A binder for this site on the Hpt domain-containing protein from Salipiger marinus has to cover a helical surface of mixed character. Leucines, an isoleucine and a phenylalanine lie among acidic side chains and arginines, so burying the nonpolar patch means dealing with the charges around it. The binder here was a nanobody (VHH). All structures and effects on binding came from computer prediction, and none were measured.

Target: MAIKKYPEDLSGAKSELYEQDHVTPDFALRDSVSRDIFDPEIFEELRELFGEDRTRLALEELSSCLQDSFPNVAPEDLDRDQIFRRAHFLVARAGLMGFTALRDTCVDLQHACAKGSPFGKEYSRTLETTTATRNAIASLL

Starting nanobody: DVQLVESGGGLVQPGGSLRLSCAASESLSRIRIIAWYRQGPGEQRELVAVITDRGDADYADSVKGRFTISRDNAKNMVYLLMSNLRPEDTAVYYCNRAITAPWGQGTQVTVSS

In silico complex, binder last:
């Protein structure tokens, strides 16, 4: 089973100081990605629409954006308006590439931010989904 | 198999608005992503806007804030609402679902100062 390696913030299972990540992105790994996280039918249509080079750039840009969008800090230390704008920005991009879990969690997060509701639960889910999405992107690249 | 036919182009003054239509020959529900492209005189075809079957949309920087893509699956239609048009928006506009699929005839938009 291929092991995706990612920063081990909450990863007791990945707190081993192993590296090498020698996971090779390929179609087989893409097929094993949870349908809750990734819809391959949307992604394949995007790739046909954009072509290979533009698709690769879009994946790289999304992964880079996710690295910086949602810092792992307490919700009370976050700027609600900034988090709203970041979540809102990500909805369309995630949806276009087939990252449905990220799209849906960003929708929930931006709604909580817009209402003025406590958003800690949505934020925690977004942190988890961001990690899963970046892992999925790495396996596609 | 699915044919996409563009219409709604025309001559418009700068600052004006037009709505382009893309009629699908079969149910749009089987097409997850559709886009509008345009090709100006002597230019290469460029992506303008894209929309998924869930309504997620994105735009080229040159049209963001002025153009809106939408789709109506019940009517098998995709639309491009163009506002605040500029002379540089003059082009033949195409809708398509893949760059390797056959292109339709397109619809001409001319923005004349």
């Amino acid at each position: 089973m291929a092991i995706k390696k990612y920063p081990e913030d909450l990863s007791g299972a990945k707190s081993e100081l192993y590296e090498q990540d020698h996971v090779t992105p390929d179609f087989a790994l893409r097929d094993s990605v949870s349908r809750d996280i990734f819809d391959p039918e949307i992604f394949e249509e995007l790739r046909e629409l954009f072509g290979e080079d533009r698709t690769r750039l879009a994946l790289e840009e999304l992964s880079s954006c996710l690295q910086d969008s949602f810092p792992n800090v307490a919700p009370e230390d976050l700027d609600r308006d900034q988090i709203f704008r970041r979540a809102h920005f990500l909805v369309a991009r995630a949806g276009l590439m087939g990252f449905t879990a990220l799209r849906d969690t960003c929708v929930d997060l931006q709604h909580a931010c817009a209402k003025g509701s406590p958003f800690g639960k949505e934020y925690s889910r977004t942190l988890e989904t961001t990690t899963a999405t970046r892992n999925a992107i790495a396996s596609l690249l | 198999d699915v044919q996409l036919v563009e219409s709604g182009g025309g001559l418009v003054q700068p600052g004006g608005s037009l709505r382009l239509s893309c009629a699908a020959s079969e149910s749009l529900s089987r097409i997850r992503i559709i886009a509008w492209y345009r090709q100006g005189p002597g230019e290469q075809r460029e992506l303008v806007a894209v929309i998924t079957d869930r309504g997620d949309a994105d735009y080229a920087d040159s049209v963001k804030g002025r153009f809106t893509i939408s789709r109506d699956n019940a009517k098998n239609m995709v639309y491009l609402l163009m506002s605040n048009l500029r002379p540089e928006d003059t082009a033949v506009y195409y809708c398509n679902r893949a760059i390797t699929a056959p292109w339709g005839q397109g619809t001409q938009v001319t923005v004349s100062s």

Residues are numbered sequentially along each chain, not by an antibody scheme. In the starting model, the nanobody's CDR1, CDR3 and nearby framework met the target's stretch from D39 to F50, while CDR2 lay against the helices spanning A92 to D104. Mutations were always in the nanobody, and each trial was compared with the parent sequence, the best design up to that point.

The first trial was V50L+A57I+R97I. In CDR2, V50 had packed against the target's L96, and A57 had grazed A92 and L96; R97 in CDR3 had brushed E45 and L49. The combination was computed to be strongly unfavorable. No reliable binding arrangement emerged, leaving no new contacts to inspect and no way to single out one mutation.

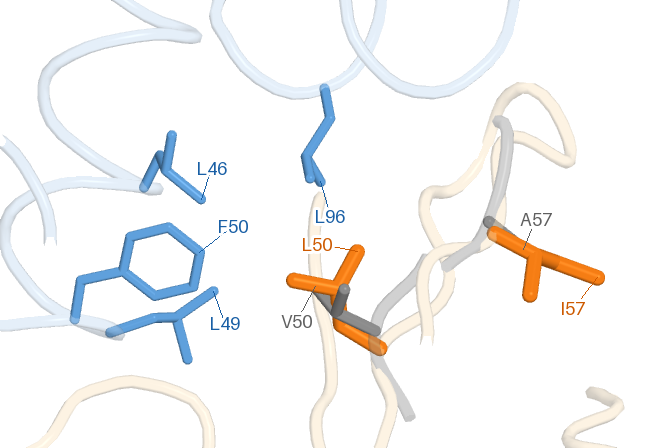
V50L and A57I near the target's L46, L49, F50 and L96, with old side chains in gray, new ones in orange and target residues in blue. Throughout, dashed lines are the polar contacts of just the one model drawn; some don't hold up in repeat predictions, and the text doesn't count them.

Next came R30L+V50I+D58K. R30 in CDR1 had only skimmed the target's E45, V50 had rested on L96, and D58 in CDR2 had touched L96 while forming a salt bridge with R93. These mutations were expected to hurt badly, and the nanobody could not be placed with confidence. A lysine facing R93 would turn attraction into repulsion, a plausible cause that this trial did not isolate.

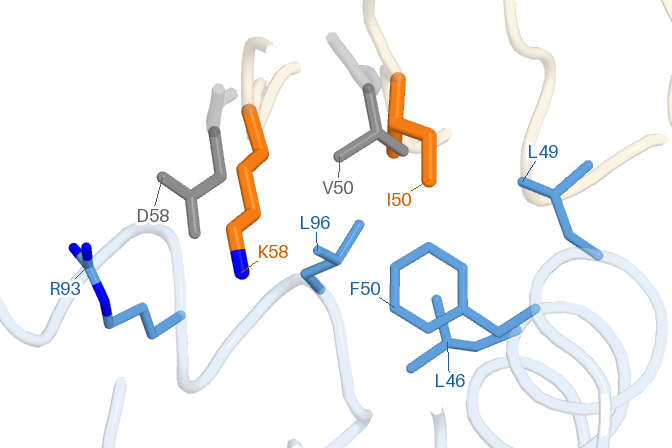
D58K and V50I with the target's L46, L49, F50, R93 and L96.

D56V replaced a CDR2 aspartate that had packed against the target's A92, G95 and R103 and paired with the charge of R103. This one mutation was computed to be highly unfavorable, and the model offered no dependable complex. Valine is similar in size but branched and uncharged, so the loss of a partner for R103 was a likely reason.

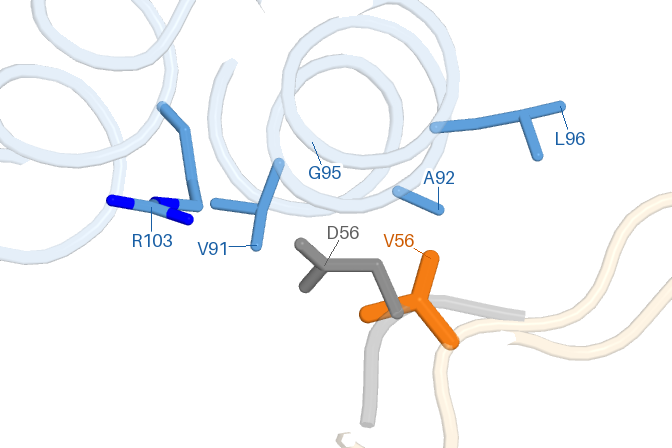
D56V beside the target's V91, A92, G95, L96 and R103.

A57W put a large ring where alanine had barely reached the target's A92 and L96. It was expected to hurt. Tryptophan made only the same faint contacts, while in CDR1, R32 and I33 lost their backbone hydrogen bonds to E45 and I33 came off I42. The added bulk apparently brought no useful packing.

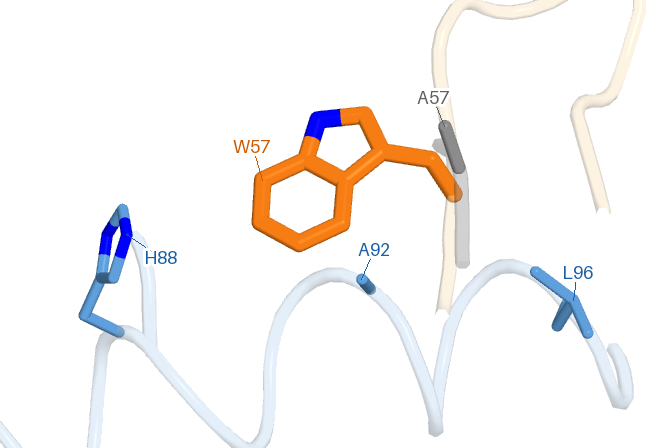
A57W with the target's H88, A92 and L96.

In I31Q+V50S+N96R, the valine on the target's L96 changed along with two marginal residues: I31 in CDR1, which had grazed E45, and N96 in CDR3, which had grazed L49. The result was computed to be very unfavorable, with no trustworthy placement. Three different replacements for V50 had now accompanied large predicted losses, hinting at a close fit for valine, though none was tested alone.

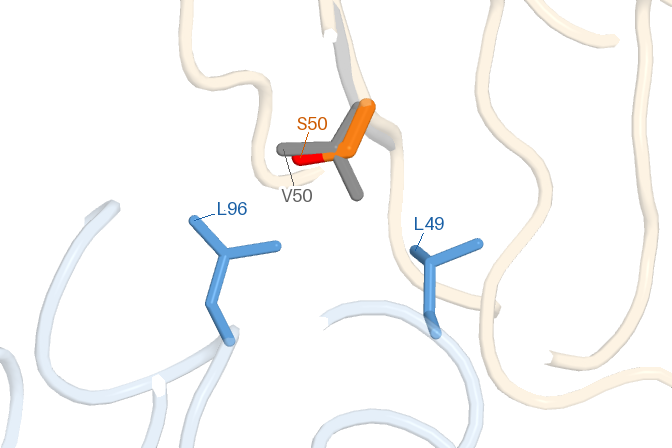
V50S near the target's L49 and L96, with the variant overlaid on the earlier design's pose.

A57T returned to the alanine at the edge of the target's A92 and L96. The mutation was computed to be unfavorable. Threonine kept just a slight touch on A92, which explained little, but neither larger residue tried alone here had matched alanine.

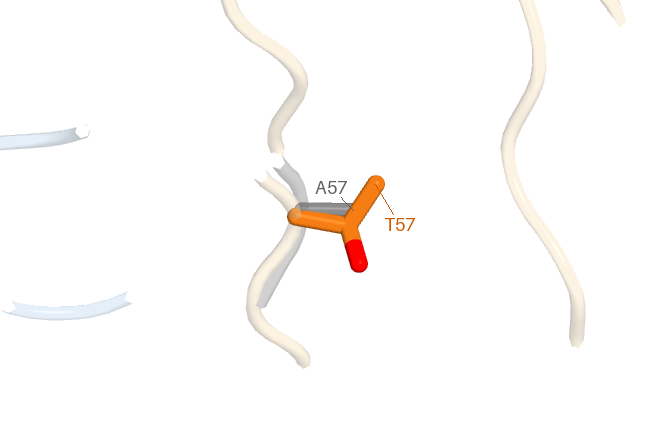
A57T, with the old binder overlaid on the new pose and no target residue near enough to draw.

I99K changed a CDR3 residue whose backbone had formed a hydrogen bond with the backbone of the target's E48. It was expected to help, and the variant became the parent sequence. Lysine preserved that bond and added packing against L49, probably through the nonpolar part of its side chain. A positive charge may also have suited this acidic region, although no salt bridge appeared.

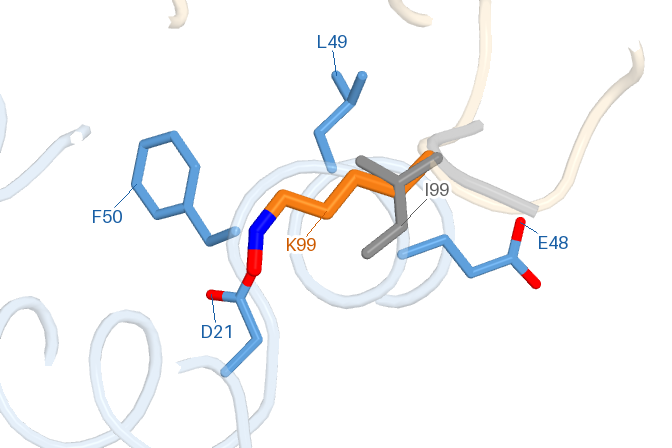
I99K with the target's D21, E48, L49 and F50, the old binder overlaid on the new pose.

I33Y+T52N+A98S then altered all three CDRs. In the parent sequence, I33 had packed on the target's I42, E45 and L46 and made a backbone hydrogen bond to E45; T52 had touched L96, and A98 had touched E48. The net effect was computed to be about neutral, so the mutations were not kept. Y33 gave up I42 but reached L49 and L96, hydrogen bonding to the backbone of L96. N52 bonded to the backbone of G95, V50 gained F50, and S98 merely brushed L49. R32 traded its salt bridges with D39 and E41 for one with E45 and lost its backbone bond. Gains and losses may have canceled.

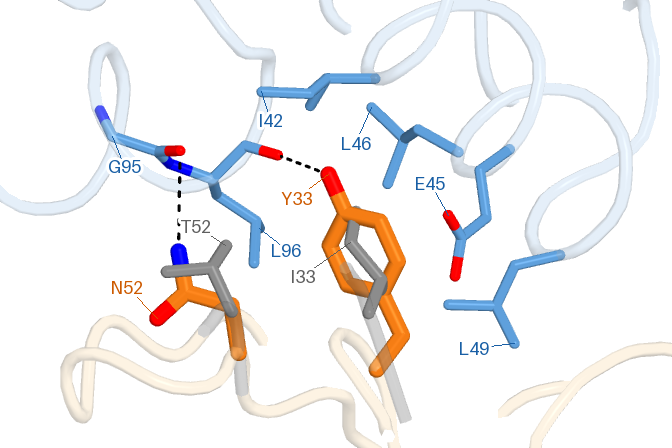
I33Y and T52N among the target's I42, E45, L46, L49, G95 and L96.

A35I enlarged a CDR1 alanine that had packed against the target's L49. It was expected to hurt severely. Isoleucine still met L49, but the nanobody moved. Although R54 gained contact with the target's T100, framework residue Y37 lost its packing on L49, I33 lost I42, and R32 lost its backbone bond to E45. There was probably too little room for a branched side chain.

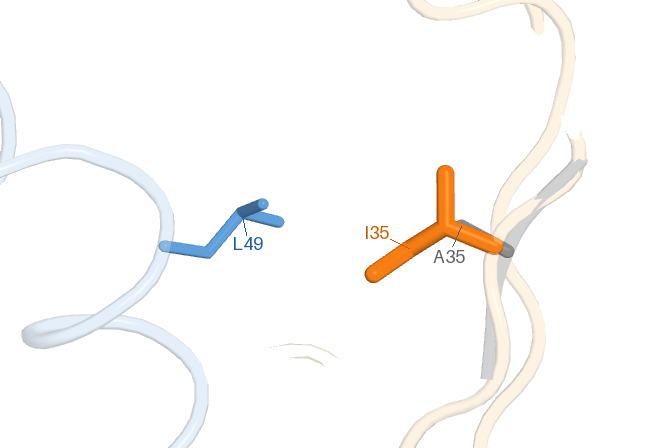
A35I against the target's L49, with the old binder overlaid on the new pose.

I33F+D58F+K99P replaced the isoleucine on the target's I42, E45 and L46, the aspartate on R93 and L96, and the lysine on E48 and L49. Together they were computed to be unfavorable. In a shifted complex, F33 packed on E45, L46, L49 and L96, F58 on F50, R93 and L96, and P99 on E48 and L49. R32 again swapped D39 and E41 for E45. The extra nonpolar contact may not have repaid the loss of the R93 salt bridge and of the backbone bond to E48, which proline cannot donate.

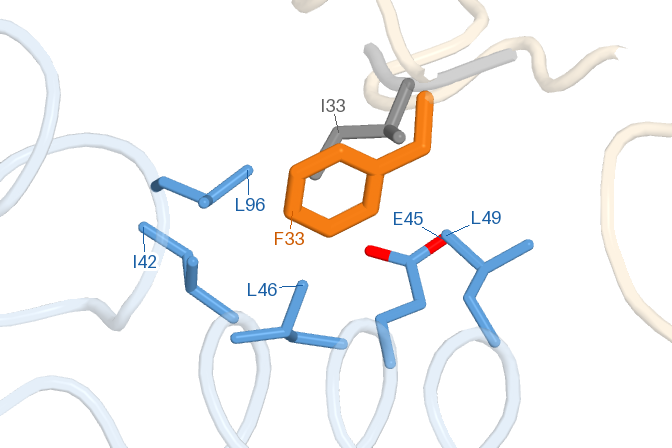
I33F with the target's I42, E45, L46, L49 and L96, the old binder overlaid on the new pose.

A98Y introduced a ring where a CDR3 alanine had leaned on the target's E48. This was expected to hurt. Tyrosine found no partner beyond E48, the nanobody shifted, and D58 lost its packing on L96. The ring may have nudged the binder out of position.

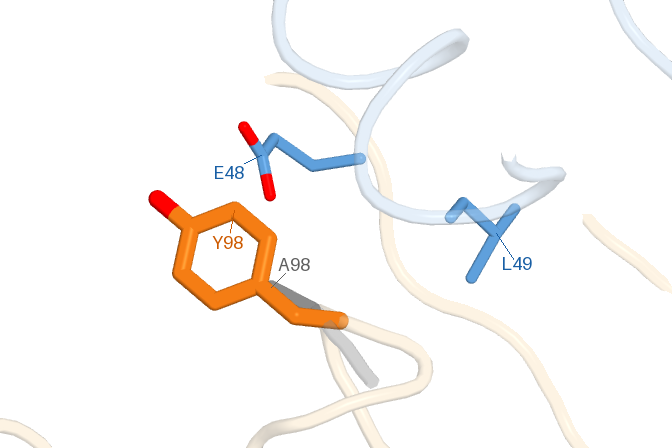
A98Y next to the target's E48 and L49.

R32F removed the CDR1 arginine that had formed salt bridges with the target's D39 and E41, packed on I42 and E45, and made a backbone hydrogen bond to E45. The change was computed to be strongly unfavorable and yielded no credible complex. Phenylalanine cannot balance a cluster of carboxylates, which suggested that the charge mattered.

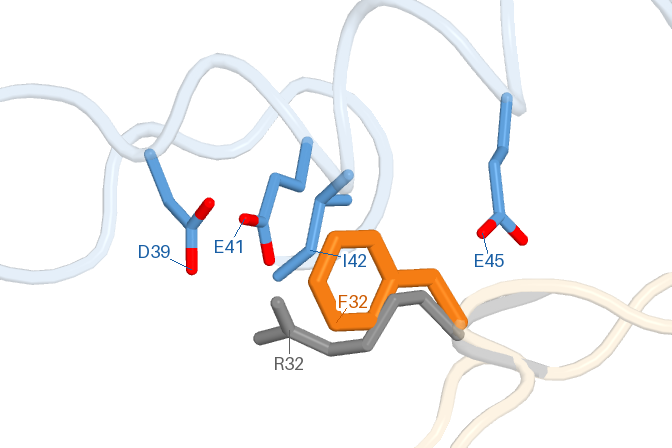
R32F near the target's D39, E41, I42 and E45, with the variant overlaid on the earlier design's pose.

D56Y+A57G+Y59R reworked CDR2, where D56 had engaged the target's A92, G95 and R103, A57 had grazed A92 and L96, and Y59 had made no steady contact. The set was expected to hurt greatly. Y56 packed on V91, A92, G95 and R103, with a hydrogen bond to R103 in place of the salt bridge. G57 barely met A92, and R59 barely met I3. The nanobody shifted, and CDR1 lost contacts with D39, I42 and E45. As with D56V, the missing negative charge may have contributed.

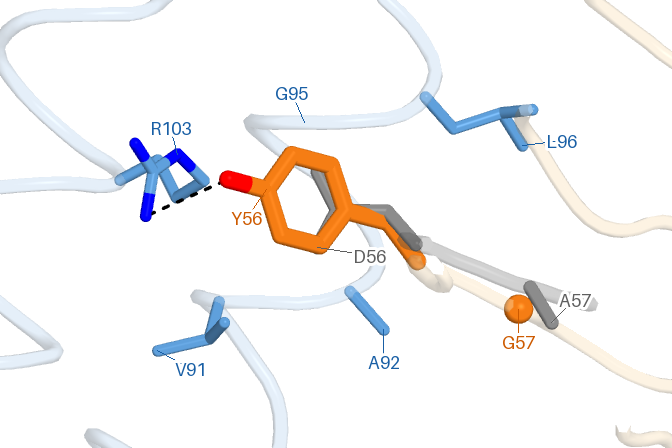
D56Y and A57G with the target's V91, A92, G95, L96 and R103.

R32Q+V50M+D56E changed the arginine at the target's acidic cluster, the valine on L96 and the aspartate paired with R103. It was computed to be highly unfavorable, and no convincing placement was found. Glutamine, like phenylalanine, removed the charge at position 32, which could alone have accounted for the result. Whether glutamate could serve at position 56 remained open.

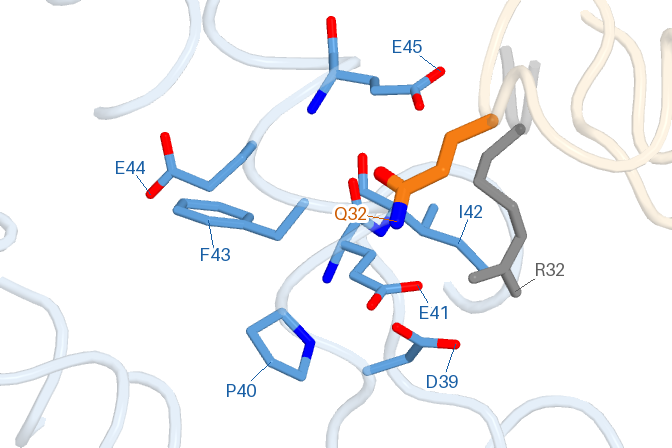
R32Q beside the target's D39 through E45, with the variant overlaid on the earlier design's pose.

I33F+T52N+G55L replaced the isoleucine on the target's I42, E45 and L46, the threonine on L96, and a CDR2 glycine with no steady contact. This combination was expected to help greatly and became the parent sequence. The nanobody shifted, and F33 spanned I42, E45, L46, L49 and L96. N52 stayed on L96, D56 gained contact with it, and L55 had no consistent partner. R32 exchanged D39, E41 and its backbone bond for a salt bridge with E45. A ring joining the nonpolar faces of two helices was a plausible source of the gain, but I33F had also appeared in an unfavorable set, and none of the three mutations was isolated.

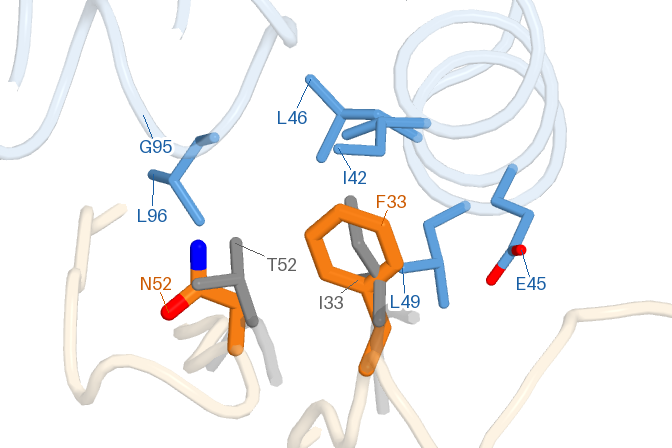
I33F and T52N among the target's I42, E45, L46, L49, G95 and L96.

The best design overall carried I33F+T52N+G55L+I99K. It had a confidently modelled interface and was computed to be far more favorable than the start, although K99 and D58 no longer figured among its contacts.

Final nanobody: DVQLVESGGGLVQPGGSLRLSCAASESLSRIRFIAWYRQGPGEQRELVAVINDRLDADYADSVKGRFTISRDNAKNMVYLLMSNLRPEDTAVYYCNRAKTAPWGQGTQVTVSS

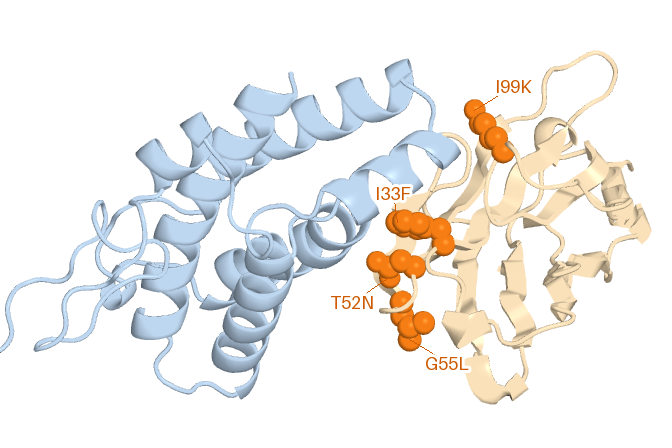
The whole final complex, with the target in pale blue, the nanobody in pale orange and side chains that differ from the start as orange spheres.

The predictions favored a nonpolar center flanked by matched charges. In the best design, the nanobody's F33 covered the target's I42, L46, L49 and L96, while L47 and V50 met F50, and V50 and N52 met L96. Phenylalanine at position 33 was favored in the company of N52 and L55. On one flank, position 32 called for arginine facing the target's acidic residues. On the other, position 56 called for aspartate facing R103, with R54 alongside pairing with D104. Lysine was preferred to isoleucine at position 99. The models argued against neutralizing R32 or D56 and against enlarging the alanines at positions 35 and 57 or placing a bulky ring at 98. With less certainty, since they changed only in combinations, V50 and D58 also seemed best left alone.